Tuning a nanobody against a Ruminococcus gnavus sigma-70 domain

The binder covers a mostly helical surface of an RNA polymerase sigma-70 region 2 domain-containing protein from Ruminococcus gnavus, where hydrophobic side chains lie among polar and charged ones.

The target sequence: MMSKDTDDIKLIKKAIRGNSTAYGYLIEKHRTYLYKMAFLYTKNEQDALDVVGDTVLKGYLQIKTRLCFRHGLHEC

The starting nanobody: EVQLVESGGGLVQAGGSLRLSCVASGITLSGNLLAWYRQPPGNERDWVATILFDFTSYADSVKGRFTVSRDNAKNTLYLQMNSLEPEDTATYYCWDEDNRIWGQGTLVTVSS

Co-folded model of the target and the binder:
Amino acid sequence: MMSKDTDDIKLIKKAIRGNSTAYGYLIEKHRTYLYKMAFLYTKNEQDALDVVGDTVLKGYLQIKTRLCFRHGLHEC
Amino acid sequence: EVQLVESGGGLVQAGGSLRLSCVASGITLSGNLLAWYRQPPGNERDWVATILFDFTSYADSVKGRFTVSRDNAKNTLYLQMNSLEPEDTATYYCWDEDNRIWGQGTLVTVSS
Repeated sequence: MMSKDTDDIKLIKKAIRGNSTAYGYLIEKHRTYLYKMAFLYTKNEQDALDVVGDTVLKGYLQIKTRLCFRHGLHEC
Repeated sequence: EVQLVESGGGLVQAGGSLRLSCVASGITLSGNLLAWYRQPPGNERDWVATILFDFTSYADSVKGRFTVSRDNAKNTLYLQMNSLEPEDTATYYCWDEDNRIWGQGTLVTVSS
């Protein structure tokens, strides 16, 4: 049985290499926190969901952009 | 063979609705980052919406009108388009980021 810390490290390594499924699993662990923080600022359920989605998916794009610069264009 | 096939496009009056589908074969969409793009006549392909798990993001021009979703059991990505405007006229393409593959496109024409 693997520990949670070991599983997180493997997922982080995959995510920083651009693996979308690994990124999704990591972010999913924080869904409720992200929503609560967004709702405190937006005061609106749909606006909070939009902010969370934008933040999560722009975060993934930042990883992909960094990989493009490090490895040329083959990751893009 | 791996492919994405869009369907559901057509001619619709402004204010109307359409639901686009993108069915995958040869690959599994579950867990993949998926997106819709559109190419208006004579223009470049523009981003419309992205989904990863249940997280979604939209271009400002479609927020509140379009909804991206997926049905993993049917291996299908959807785009529900409401309150359509003439500027939404374009060929719509689905994209799978993990496999780097485009669909063939489905034409949406919105008349005033």

All structures and outcomes here are computed rather than measured, with each effect judged by comparing predicted interfaces. Numbering runs sequentially along each chain.

Initially, the binder's CDR2 supplies most of the packing through L52, F53 and F55, while CDR1 and CDR3 add mainly polar contacts. Each round modifies the current lead, and substitutions carry forward only when the design improves.

Round 1 combines L33Y in CDR1 with R100F in CDR3 and gives a far poorer predicted binder. In the starting design, L33 rests against target Y60, and R100 hydrogen bonds to the target E75 backbone despite sitting near the like-charged target K64. The variant cannot be placed reliably, so neither substitution can be singled out.

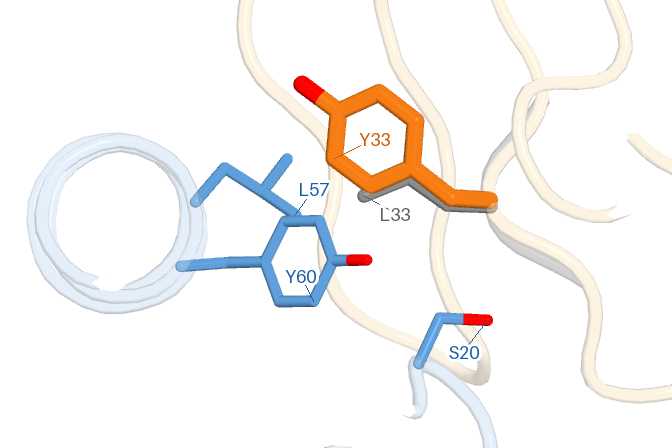
L33Y overlaid on the earlier pose near target S20, L57 and Y60, with the old side chain gray, the new one orange and target residues blue. Only one of the repeated predictions is pictured each time, with dashes for its possible hydrogen bonds; the discussion ignores those that don't recur across predictions.

Round 2 brings F55N and S57K in CDR2 plus E97Y in CDR3, and the model finds binding far less likely. K57 trades a hydrogen bond to target D54 for a salt bridge, while Y97 trades a salt bridge with target K64 for packing against target L61. N55 hydrogen bonds to target R31 but loses phenylalanine's contacts with target I27 and V52, and the pose shifts. The new polar contacts may not repay the lost hydrophobic burial.

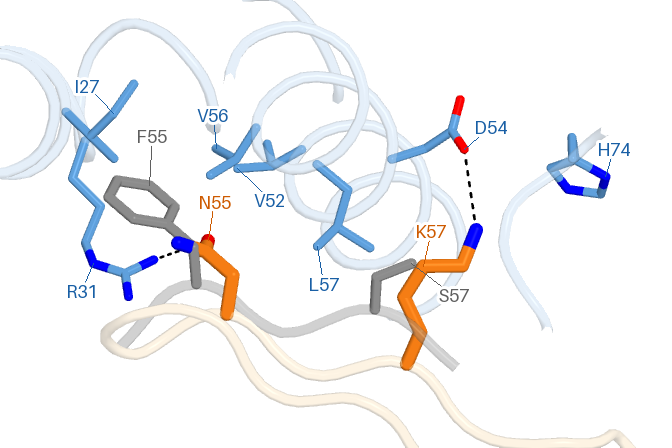
F55N and S57K with target I27, R31, V52, D54 and V56.

In round 3, F53N with R100N makes a much poorer predicted binder. The current lead lays F53 across target G24, Y25 and E28. Glycine leaves room on a helix for a flat ring, which asparagine probably covers poorly, though the variant has no dependable pose to confirm it.

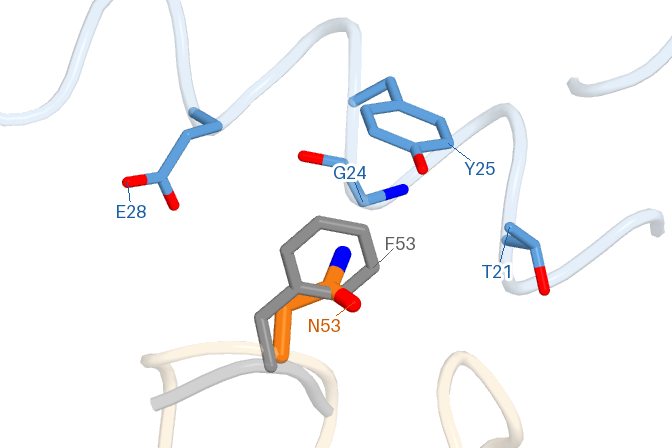
F53N on the earlier pose, beside target T21, G24, Y25 and E28.

Round 4 pairs Y58F in CDR2 with E97Q, and the result is more likely to bind, by the model. Q97 packs against target K64 in place of the salt bridge, while F58 only grazes target D54 and K58. Binder D98 gains a hydrogen bond to the target S20 backbone as binder L33 loses its bond to that serine. These exchanges do not clearly explain the gain. Both substitutions enter the current lead.

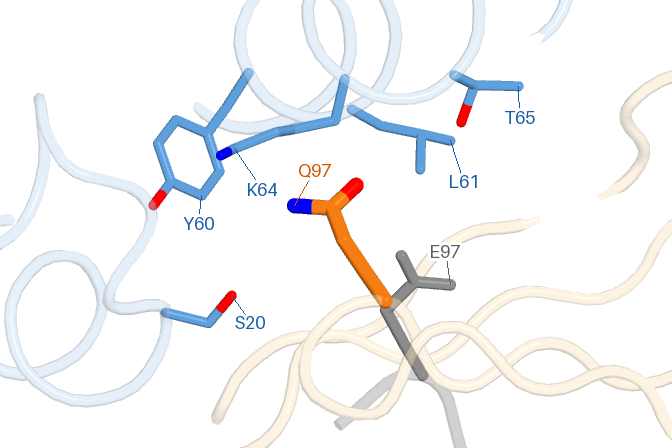
E97Q with target S20, Y60, L61, K64 and T65.

Round 5 tries L33F with the reversal F58Y, leaving a far poorer predicted binder. No reliable pose emerges. Since the starting design docks with Y58, suspicion falls on the larger ring at binder position 33, which may crowd target Y60.

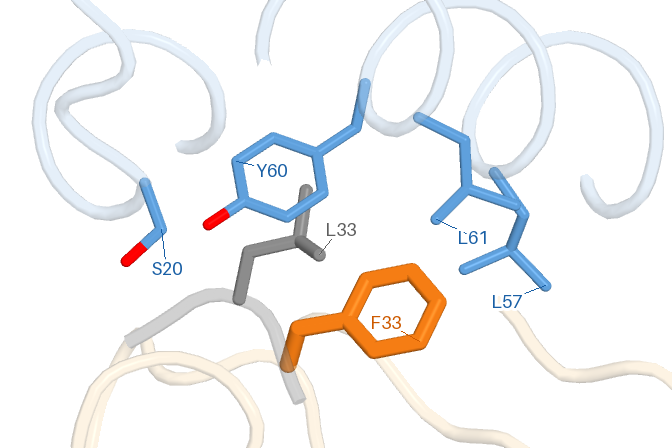
L33F with target S20, L57, Y60 and L61.

With N32D in CDR1 and F53L, round 6 is much less likely to bind, by the model. Beforehand, N32 brushes target S20 and T21, while F53 covers target T21, G24, Y25 and E28. The new placement is uncertain. Leucine is hydrophobic but may lack the necessary flat face, and the added charge could also matter.

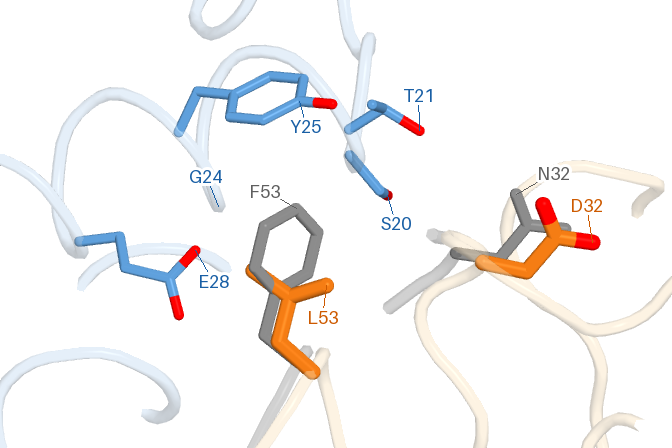
F53L and N32D with target S20, T21, G24, Y25 and E28.

Round 7 puts D98W and R100Y into CDR3, and predicted binding falls sharply. In the current lead, D98 hydrogen bonds to target S20 and R100 lies against target C76. The variant finds no settled pose, plausibly because bulky tryptophan cannot reproduce aspartate's compact hydrogen bonding.

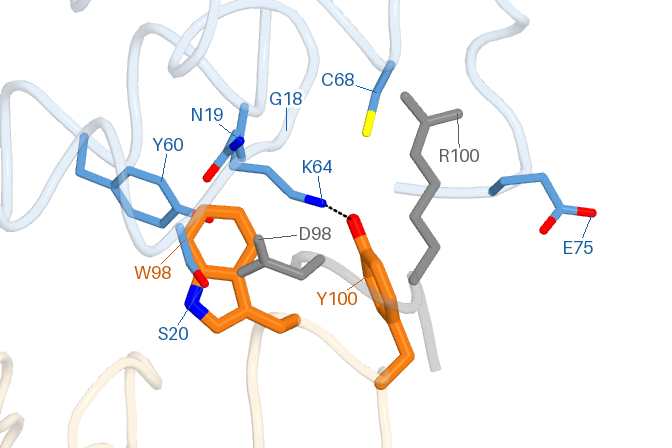
D98W and R100Y with target S20, Y60, K64, C68 and E75.

D54Q in CDR2 and Q97M make round 8 a far poorer predicted binder. Binder D54 had only skimmed target R31, with Q97 leaning on target K64. Those modest contacts do not explain why the model can no longer place the nanobody confidently.

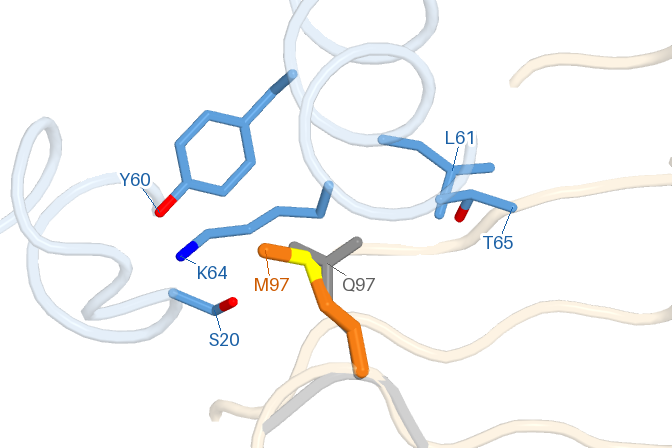
Q97M on the earlier pose, near target Y60, L61, K64 and T65.

Round 9 introduces F53G and S57G, and binding becomes far less likely in the model. This removes both the ring over target G24 and the hydroxyl that bonds to target D54. Glycines may also loosen CDR2, consistent with the lack of a trustworthy pose.

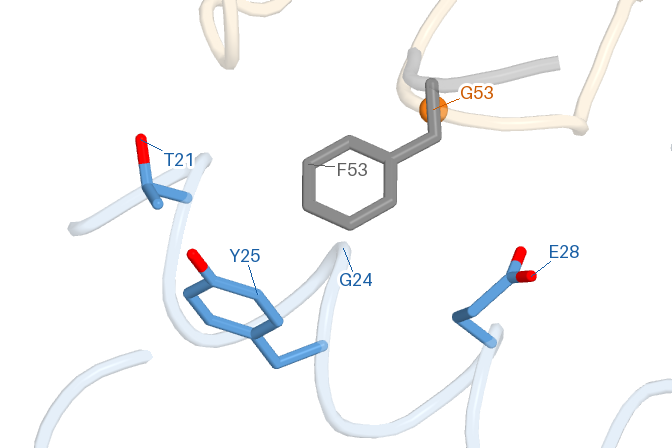
F53G on the earlier pose, with target T21, G24, Y25 and E28.

Round 10, with L33I and F53Y, yields a much poorer predicted binder. Isoleucine moves the branch point of the side chain facing target Y60, and tyrosine adds a hydroxyl to the ring beside target Y25. That such small changes leave docking unresolved suggests a tight shape requirement at one site or both.

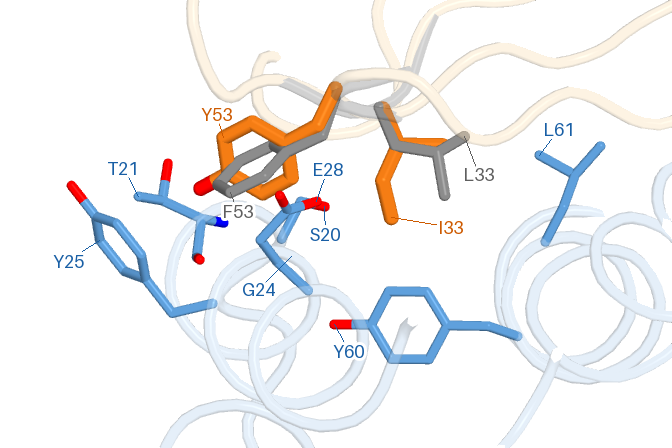
F53Y and L33I on the earlier pose, near target G24, Y25, E28 and Y60.

Round 11 combines G31R in CDR1 with T50D and F55N in CDR2, and the model rates it far less likely to bind. In the current lead, the G31 backbone hydrogen bonds to target T21, and both T50 and F55 touch target L57. Putting a charge and an amide against that leucine is probably costly, but there is no credible pose to inspect.

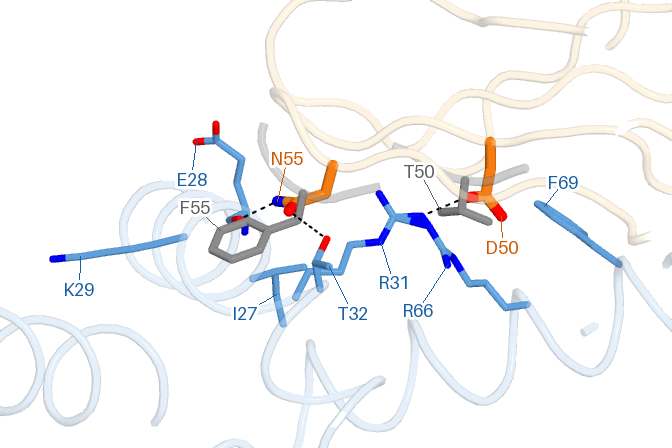
F55N and T50D with target I27, E28, R31 and F69.

In round 12, T56I and F58M in CDR2 produce a far poorer predicted binder. I56 keeps threonine's glancing contacts with target G53, D54 and L57, while M58 loses only a faint touch on target K58. The contacts leave so large a drop unexplained.

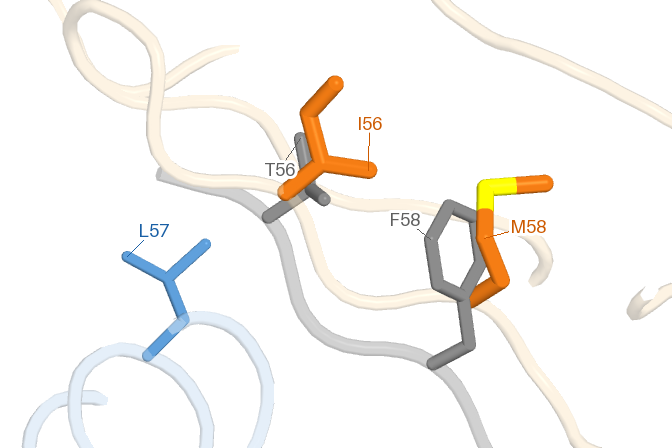
T56I and F58M with target L57.

Round 13 tests L33M and F53D, and the modelled chance of binding drops steeply. Methionine replaces the branched leucine against target Y60, while aspartate replaces a ring that lay against target E28. Lost packing and repulsion between the acids are plausible causes, though the pose is uncertain.

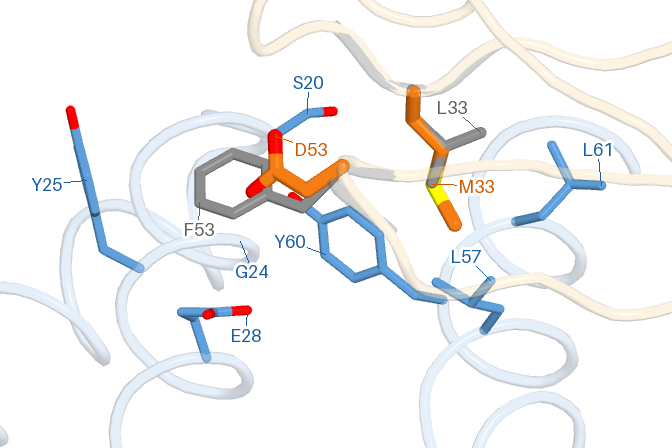
F53D and L33M on the earlier pose, near target G24, Y25, E28 and Y60.

F53M and F55Q give round 14 a much poorer predicted binder. Both CDR2 rings at the heart of the interface disappear, along with any dependable placement. F55 had reached target I27, E28, R31, V52, V56 and L57, a largely hydrophobic patch that probably suits glutamine badly.

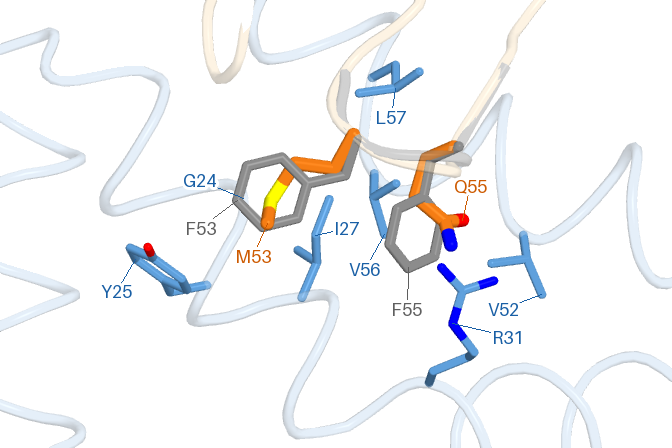
F55Q and F53M on the earlier pose, near target G24, I27, V52, V56 and L57.

Round 15 makes D54K and Q97L and is far less likely to bind, by the model. Lysine puts a positive charge where aspartate approached target R31, and leucine removes the amide beside target K64. Repulsion from the arginine could contribute, but the model offers no firm pose.

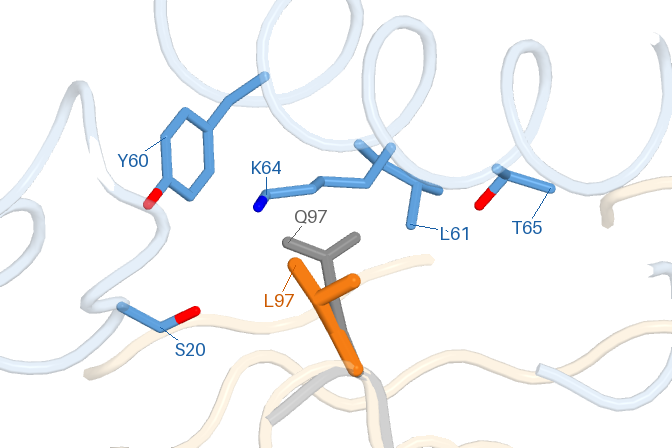
Q97L on the earlier pose, with target Y60, L61, K64 and T65.

Round 16 brings N32L, D54G and T56I, giving a better predicted binder. The G54 backbone now hydrogen bonds to target R31, perhaps because glycine permits a turn that aspartate, glutamine and lysine disfavor. L32 has no steady target contact, and I56 stays peripheral. Elsewhere, binder D98 gains a salt bridge to target K64 and binder Q97 moves onto target L61, while some backbone hydrogen bonds to target S20 and T21 are lost. All three substitutions carry forward, with no way to divide the credit.

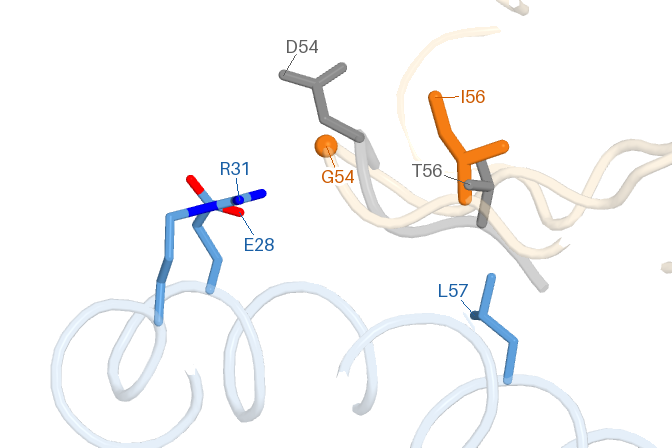
T56I and D54G with target E28, R31 and L57.

With Q97Y and R100Y, round 17 is more likely to bind, by the model. Y97 gives up glutamine's hydrogen bond to the target C76 backbone but lies against both target L61 and K64. Y100 keeps arginine's contact with target L73 and adds target C68. Broader packing plausibly helps, and both join the current lead. Each also appears in a losing design, in rounds 2 and 7, so a poor combination need not condemn every member.

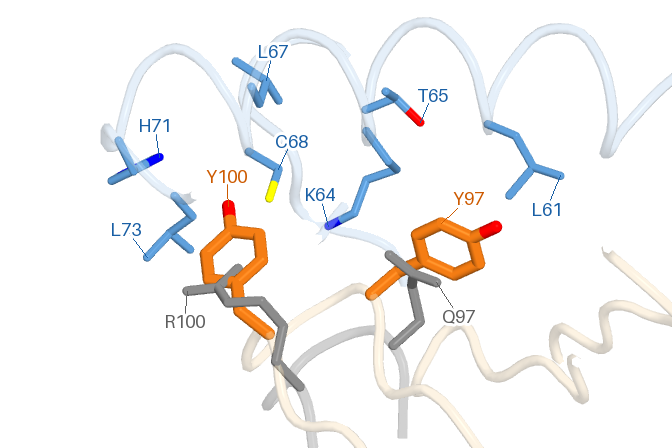
R100Y and Q97Y with target L61, K64, C68 and L73.

Round 18 applies T50L and Y97P, and the outcome is a far poorer predicted binder. Both original residues touch target L61. Leucine may crowd that spot, while proline removes a ring and constrains the CDR3 backbone. Either could account for the loss of a reliable pose.

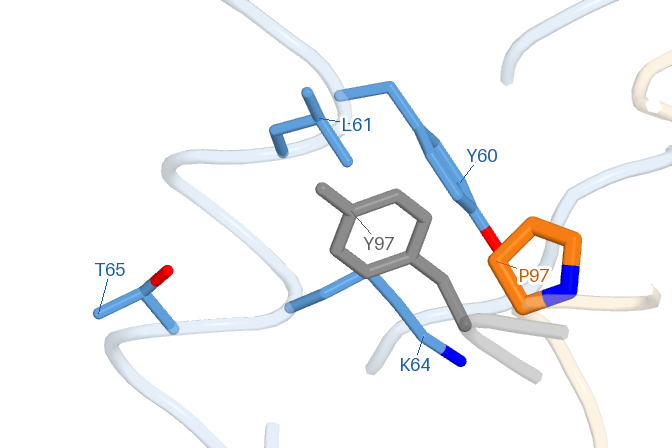
Y97P with target Y60, L61, K64 and T65.

The best design is that of round 17, a far better predicted binder than the start. It carries N32L, D54G, T56I, Y58F, E97Y and R100Y.

Its sequence: EVQLVESGGGLVQAGGSLRLSCVASGITLSGLLLAWYRQPPGNERDWVATILFGFISFADSVKGRFTVSRDNAKNTLYLQMNSLEPEDTATYYCWDYDNYIWGQGTLVTVSS

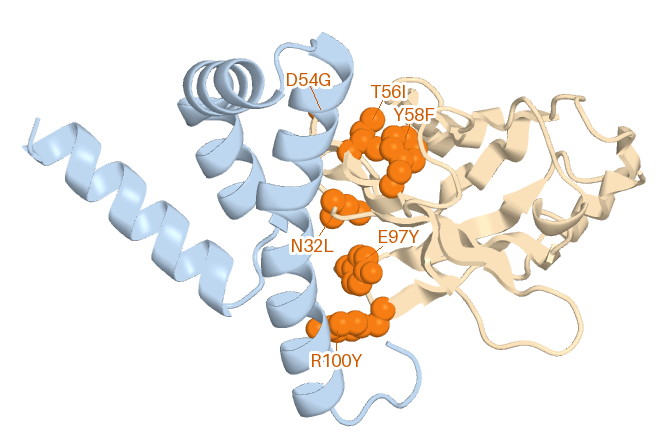
The final complex, with the target pale blue, the binder pale orange and side chains that differ from the start as orange spheres.

For this target, the predictions favor a hydrophobic CDR2 core: binder L52 against target Y23 and L57, F53 over target G24 and Y25, and F55 among target I27, V52 and V56. Binder L33 and T50 pack around target L61, and tyrosines at binder positions 97 and 100 extend coverage across target K64, C68 and L73.

The favored polar contacts come mostly from small residues. Binder G31 and G54 offer their backbones to target T21 and R31, binder S57 and framework K63 engage target D54, and binder D98 pairs with target S20 and K64.

The predictions argue against replacing binder F53, F55 or L33, even conservatively, and against bulk at binder position 98, a larger or charged residue at 50, or proline at 97. Because every substitution comes with others, these cautions are inferences, best supported at binder positions 33, 53 and 55, where the losses recur.